Side-chain changes in a nanobody against a Spodoptera MD-2-related protein

The site on this MD-2-related lipid-recognition domain-containing protein from Spodoptera posed a mixed chemical problem. Its strands and loops set a few hydrophobic side chains among asparagines, serines and acidic residues, so a binder had to cover nonpolar surface without leaving polar groups buried and unpaired. No experiments were involved: all structures and binding effects were computed.

Target sequence: MLRVVAYVCALLALAHGQTTNVQSCTFHNGPLPINTYIEGCVNPPCVFPLRQDPVINIKFRAPHAVQRMTSFATAFLFVAIPYPLGEAAQTCNYLANSSCPLDEGEVVQYSLNMFIESTIPAGVSLPIEFRIVDDNNNALVCLRVPITTAAPLSSDMLAGSASGV

Starting nanobody sequence: QLQLVESGGGLVQAGGSLRLSCTASGSVNRMGWFRQGPGKEREFVASIGSKDGEIYYVDSVKGRFTISRDNAKNTLYLQMNSLKSEDTAVYYCAAHHPGRGSKGWHWGKGTRVTVSS

The two are predicted to dock like this:
């Protein structure tokens, strides 16, 4: 009994990494990343507050040498609607552990800060596909995740655990 | 404007040690070190996350270099041990600025490290 509990605890400890349960893309092509973590979200749908920047952390392996990369987001509300990422789409500028150009087999950690425009209605639930492509339009990763938009966070909540002055 | 001020560069013999420092003037999401050797492109060396403390190193420095941060002094360090001639470079402190309008890494002016054989 006690040793069986210790085994289960050890197995759970080995799975302690931060992971969001995302899906394979169904509209776009491309492999799932090694890991995806959308901050604050383990089990979708993930909550995306308006006027905030949800952070989508994507760990992947470069399948070949990569000079430049671009990130895309596509929302699916009846039809495919591209969501512009602006400067955040410049994937090479947001790598935590490397710089472009990338070598074949290199594992990189990319952080996408996706600003949610205030013109988008709160309370809407829809899937989004995020993908990264190289200069030759080869899909390096693709992932699909259900999200729900939400009312903007108050300044007290944005201050975290500090006083809400 | 975020300011990054590096110090600690110099001339050192192979096998020696050096400690680089970088003081940041404001809040940042991640801090790190990059380097540019003679005739080479700037390359990643190490980084540390401000909140999670997650650390990354390039393979060529693992076991020899240690990145750390002193929150009280808002200062980033790079302890470089067992230095090799290949480590000769200008070392740049770098930071990811929080918020919209970020342009990826913000750079310091750099500090020169020369490793003599």
């Amino acid at each position: 009994m006690l040793r069986v509990v210790a085994y289960v605890c050890a197995l759970l400890a080995l799975a302690h990494g931060q992971t969001t349960n995302v899906q394979s893309c169904t509209f776009h092509n491309g492999p799932l990343p090694i890991n995806t973590y959308i901050e604050g979200c383990v089990n979708p749908p993930c909550v995306f507050p308006l006027r905030q920047d949800p952070v989508i952390n994507i760990k992947f392996r470069a399948p070949h040498a990569v000079q430049r990369m671009t990130s895309f987001a596509t929302a699916f509300l009846f039809v495919a609607i591209p969501y512009p990422l602006g400067e955040a789409a410049q994937t090479c500028n947001y790598l935590a552990n490397s710089s472009c150009p990338l070598d074949e087999g290199e594992v990189v950690q990319y952080s996408l800060n996706m600003f949610i425009e205030s013109t988008i209605p709160a309370g809407v639930s829809l899937p989004i596909e995020f993908r990264i492509v190289d200069d030759n339009n080869n899909a390096l990763v693709c992932l699909r995740v259900p999200i729900t938009t939400a009312a903007p966070l108050s300044s007290d909540m944005l201050a975290g655990s500090a006083s809400g002055v | 404007q975020l300011q990054l001020v590096e110090s600690g560069g110099g001339l050192v013999q192979a096998g020696g040690s050096l400690r680089l420092s970088c003081t940041a003037s404001g809040s940042v999401n991640r801090m790190g070190w990059f380097r540019q050797g003679p005739g080479k492109e700037r390359e990643f060396v190490a980084s540390i996350g401000s909140k999670d403390g997650e650390i990354y190193y390039v393979d060529s420095v693992k076991g020899r270099f240690t990145i750390s941060r002193d929150n009280a002094k808002n200062t980033l360090y790079l302890q470089m041990n067992s230095l090799k001639s290949e480590d000769t470079a200008v070392y740049y402190c770098a930071a990811h600025h929080p918020g919209r309008g970020s342009k990826g890494w913000h750079w310091g002016k750099g500090t020169r490290v020369t490793v003599s054989s």

Numbering ran sequentially along each chain, without an antibody scheme. Each variant was made from the best design so far, the template, and compared with it.

Gly104Ala altered a glycine in the binder's CDR3 loop that had only grazed target Asn93 and Tyr94. The change was evaluated for its effect on binding, and the prediction was unfavorable. The variant could not be placed reliably on the target, perhaps because the loop needed glycine's small size or backbone freedom.

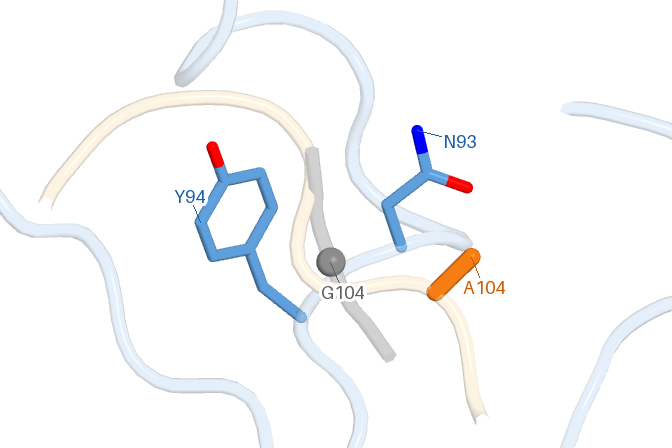
Gly104Ala is shown with target Asn93 and Tyr94, with the old residue in gray, the new one in orange and target residues in blue. Throughout, dashed lines are the polar contacts of just the one model drawn; a bond that most other predictions lack is treated as absent in the text.

Pro98Leu replaced a CDR3 proline that had no consistent contact with the target. With leucine introduced, predicted affinity rose sharply, and this variant became the template. Leu98 lay against target strand residues Val55 and Ser111, while the backbones of binder Gly99 and Arg100 gained hydrogen bonds to target Asn113 and Asp53, respectively. Leucine probably covered nonpolar surface, and removing the proline ring may have let its neighbors settle.

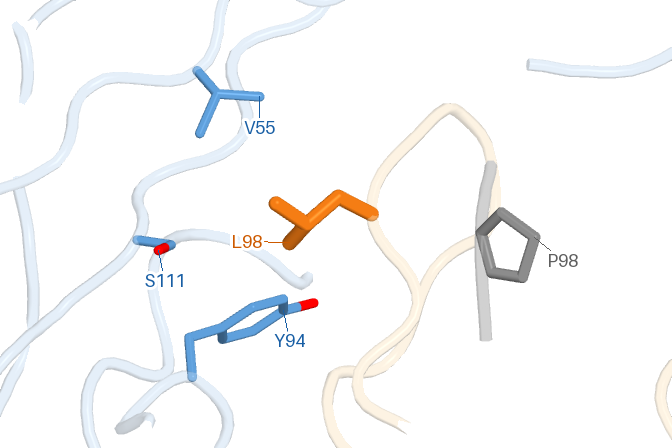
Pro98Leu is shown with target Val55, Tyr94 and Ser111.

Trp105Val removed a CDR3 indole that had hydrogen-bonded to the backbone of target Leu95. When it was tried, modelled binding dropped steeply, and no dependable complex emerged. Valine lacks both the indole's donor and its broad surface, and either loss could have mattered.

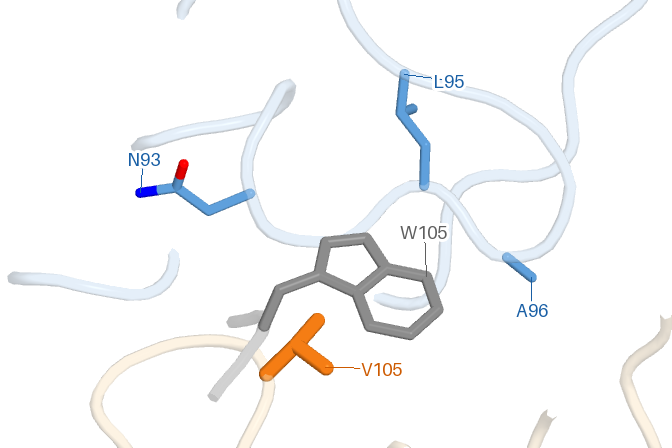
Trp105Val is shown with target Asn93, Leu95 and Ala96.

Ser47Phe and Gly104Val came together. In the template, Ser47, just before CDR2, hydrogen-bonded to the backbone of target Ala96, and the Gly104 backbone bonded to target Tyr94. The resulting binder was predicted to be far looser than the template, with no well-defined placement. Both changes added bulk at close polar contacts, so crowding was plausible at either.

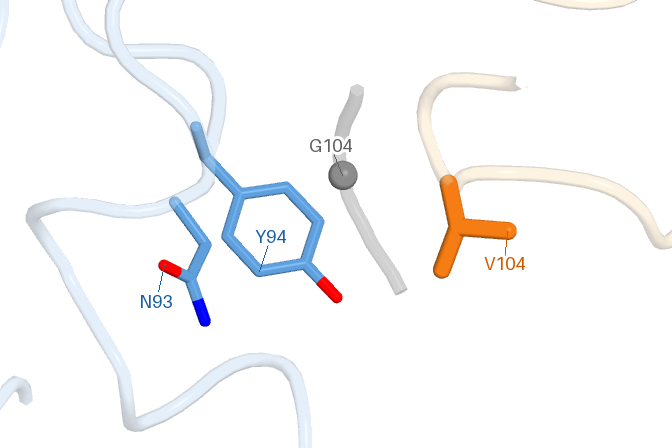
Gly104Val, laid onto the earlier design's pose, is shown with target Asn93 and Tyr94.

Gly99Leu was examined at the CDR3 glycine whose backbone bonded to target Asn113. Computed binding was diminished by it. Leu99 found no stable partner, binder Leu98 lost its packing against target Ser111, and binder Arg100 lost its bond to target Asp53. The added side chain seemed to have displaced this stretch of loop.

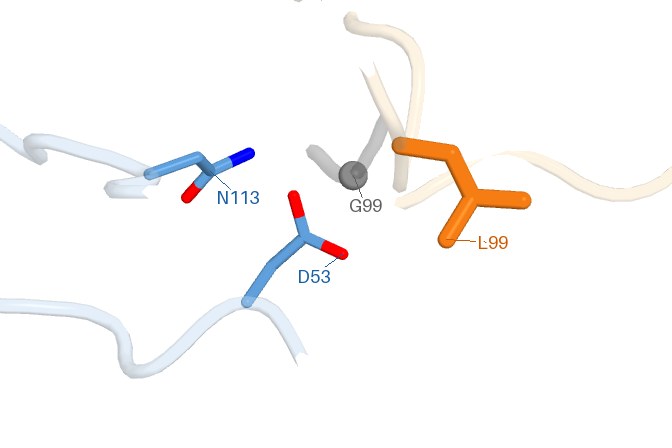
Gly99Leu is shown with target Asp53 and Asn113.

Val28Ala and Asn29Tyr changed neighboring CDR1 residues, neither of which had steadily engaged the target. Predicted affinity after these changes improved, and both entered the template. Ala28 remained out of contact, while Tyr29 brushed target Glu39, Val55, Asn57 and Ser111. Binder Leu98 gained packing against target Tyr94, although binder Arg100 lost its bond to target Asp53. Tyrosine's longer reach may have helped, but neither change was tested alone.

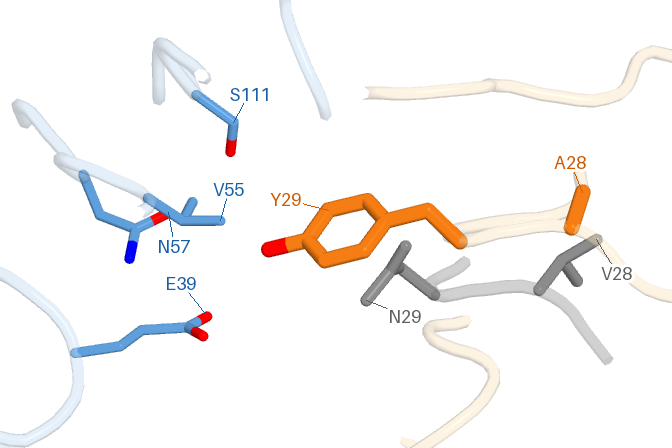
Asn29Tyr and Val28Ala are shown with target Glu39, Val55, Asn57 and Ser111.

Arg100Asn and Trp105Tyr were paired in CDR3. The arginine had rested on target Phe115, and the tryptophan had bonded to the target backbone at Leu95 and, through its own backbone, at Asn93. The pair was evaluated for binding, and the computed call was strongly unfavorable. No reliable complex was obtained. Asparagine may have been too short for Phe115, or tyrosine may have misplaced its donor, but the effects could not be separated.

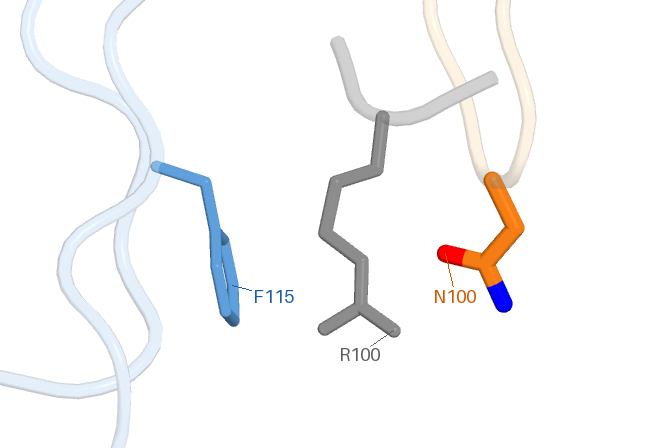
Arg100Asn, laid onto the earlier design's pose, is shown with target Phe115.

Lys103Gln neutralized a CDR3 lysine that had lain against Glu87 in a target helix. With glutamine introduced, expected affinity fell. Gln103 only skimmed target Asn93 and Tyr94, suggesting that a long, positive side chain suited the nearby carboxylate better.

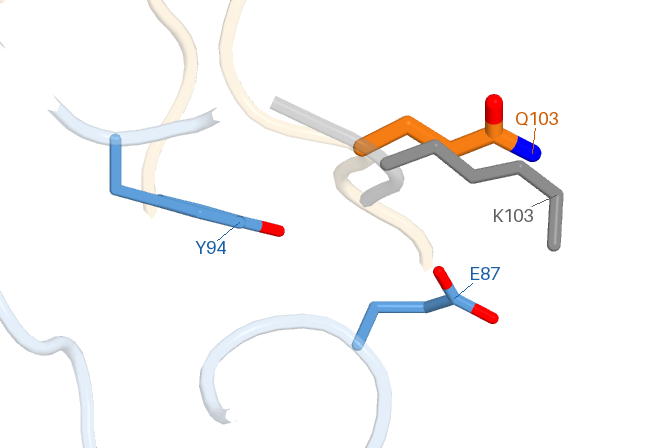
Lys103Gln is shown with target Glu87 and Tyr94.

Lys103Tyr put an aromatic ring in place of that same lysine beside target Glu87. Binding dropped greatly, according to the model, and the binder's position became uncertain. Charge was again lost, and a rigid ring was probably harder to accommodate than glutamine.

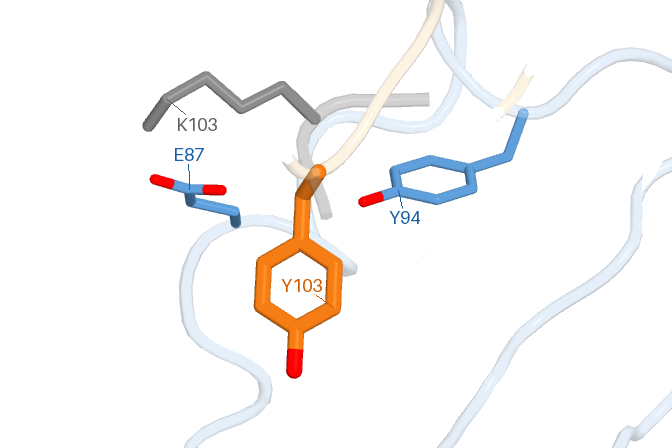
Lys103Tyr is shown with target Glu87 and Tyr94.

Tyr56Trp enlarged a residue at the end of CDR2 that had contacted target Ala96, Asn97 and Gln109. The resulting binder was predicted to be about as tight as the template, which was retained. Trp56 packed against target Lys59 and Asn97, binder Glu54 gained a hydrogen bond to target Gln109, and target Ala96 gained contact with binder Trp105 while losing it with binder Phe44. Gains and losses apparently cancelled.

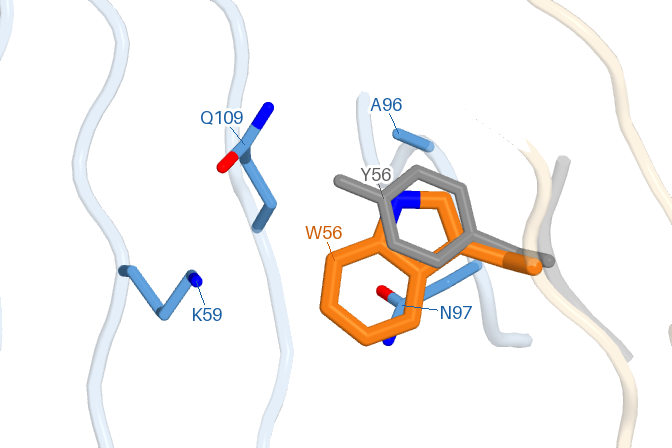
Tyr56Trp is shown with target Lys59, Ala96, Asn97 and Gln109.

His97Leu and Ser102Thr were examined together in CDR3, where the histidine had lightly touched target Tyr94 and the serine backbone had hydrogen-bonded to it. Modelled binding was diminished by the pair. Both contacts persisted, so they did not explain the result.

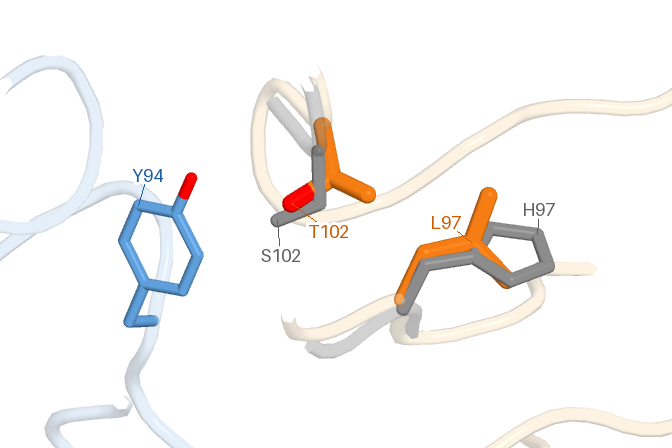
Ser102Thr and His97Leu are shown with target Tyr94.

His96Leu and Gly104Leu altered other CDR3 partners of target Tyr94, which the histidine had met through packing and the glycine through a backbone hydrogen bond. Predicted affinity afterward was greatly reduced, and no trustworthy arrangement was found. This fitted the earlier variants that replaced Gly104, although the pair alone could not assign the cause.

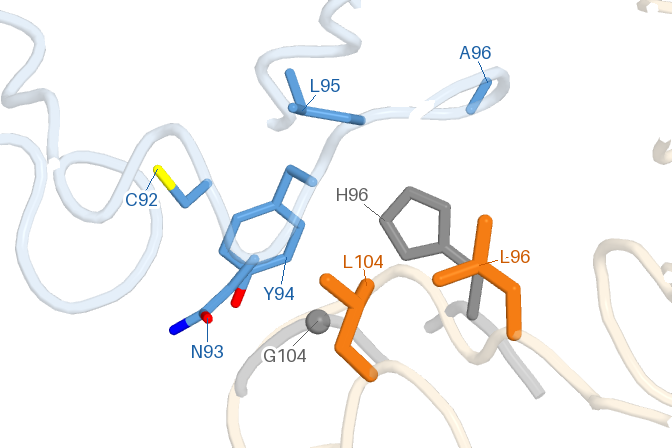
Gly104Leu and His96Leu are shown with target Cys92, Asn93, Tyr94, Leu95 and Ala96.

Leu98Tyr replaced the CDR3 leucine seated among target Val55, Tyr94, Ser111 and Asn113. With tyrosine introduced, computed affinity fell sharply. Tyr98 kept only a glancing contact with Asn113, suggesting that its long, flat side chain could not fit where the branched leucine had.

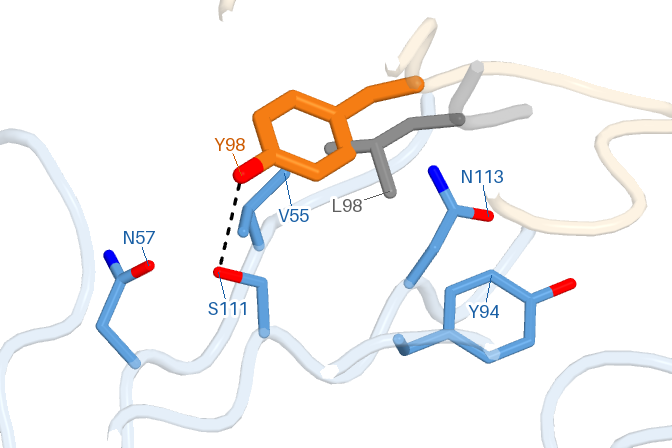
Leu98Tyr is shown with target Val55, Asn57, Tyr94, Ser111 and Asn113.

Ser102Val was tried at the CDR3 serine whose backbone bonded to target Tyr94. Binding dropped in the prediction. The backbone bond survived, but binder Leu98 lost its packing against Tyr94. Valine and threonine both branch at the beta carbon, which may have disturbed the loop, though threonine had been tested only in a pair.

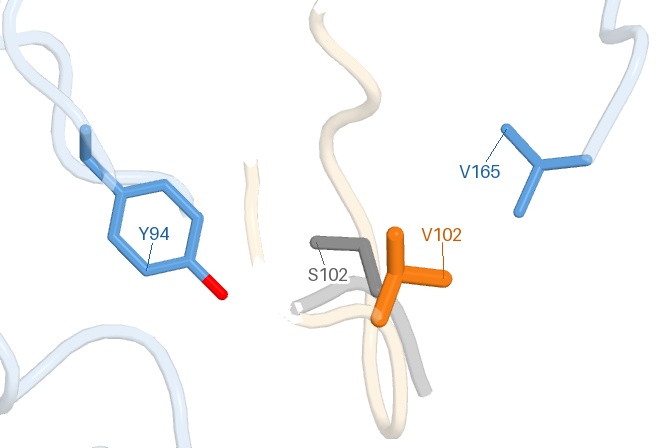
Ser102Val is shown with target Tyr94 and Val165.

His96Leu alone replaced the CDR3 histidine lying against target Tyr94. The resulting binder was predicted to be tighter than the template, and the change was kept. Leu96 packed against the same ring, probably offering nonpolar contact without the cost of burying an imidazole. This pointed to Gly104Leu as the likely liability in the earlier pair.

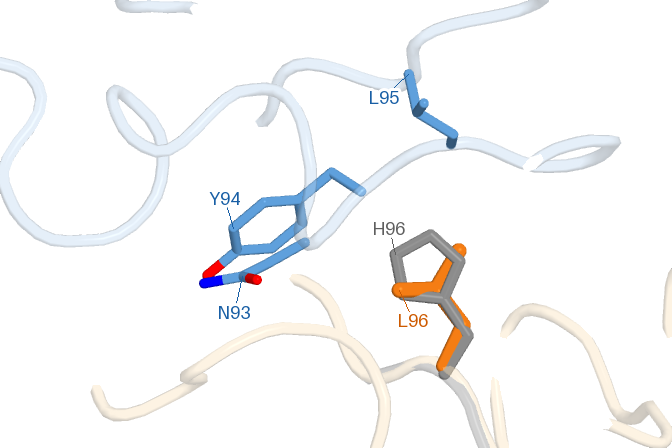
His96Leu is shown with target Asn93, Tyr94 and Leu95.

The best design overall carried Val28Ala, Asn29Tyr, His96Leu and Pro98Leu. Its predicted binding was far better than that of the start, and its interface was modelled with confidence.

Final nanobody sequence: QLQLVESGGGLVQAGGSLRLSCTASGSAYRMGWFRQGPGKEREFVASIGSKDGEIYYVDSVKGRFTISRDNAKNTLYLQMNSLKSEDTAVYYCAALHLGRGSKGWHWGKGTRVTVSS

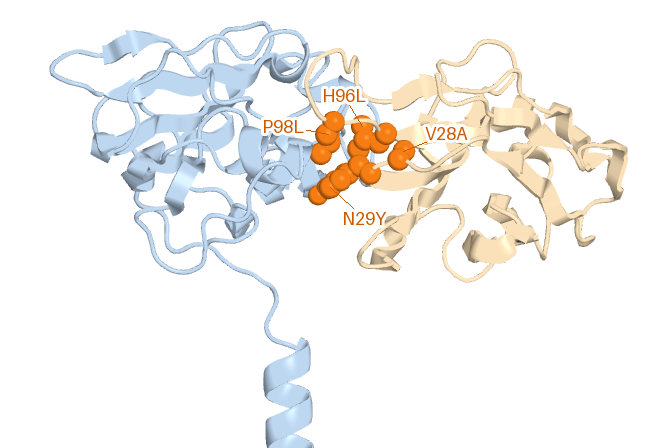
The whole final complex is shown with the target in pale blue, the binder in pale orange and side chains differing from the start as orange spheres.

The predictions favored a CDR3 fitted closely around target Tyr94, with leucine at binder position 96 against the ring and another at 98 bridging it to target Val55, Ser111 and Asn113. They also favored keeping binder Trp105 for the target backbone and a positive Lys103 for target Glu87. Binder Tyr29, favored together with Ala28, hydrogen-bonded to target Glu39 and Asn57 in the final model. Binder Arg30, Phe44, Ser47 and Tyr56 held the target loop from Ala96 to Ser99, with tryptophan tolerated at 56, while binder Arg100 covered target Phe115. On the binder, the predictions argued against adding side chains at Gly99 or Gly104, placing tyrosine at 98 or 103, shrinking Trp105 and, more tentatively, introducing beta branching at 102.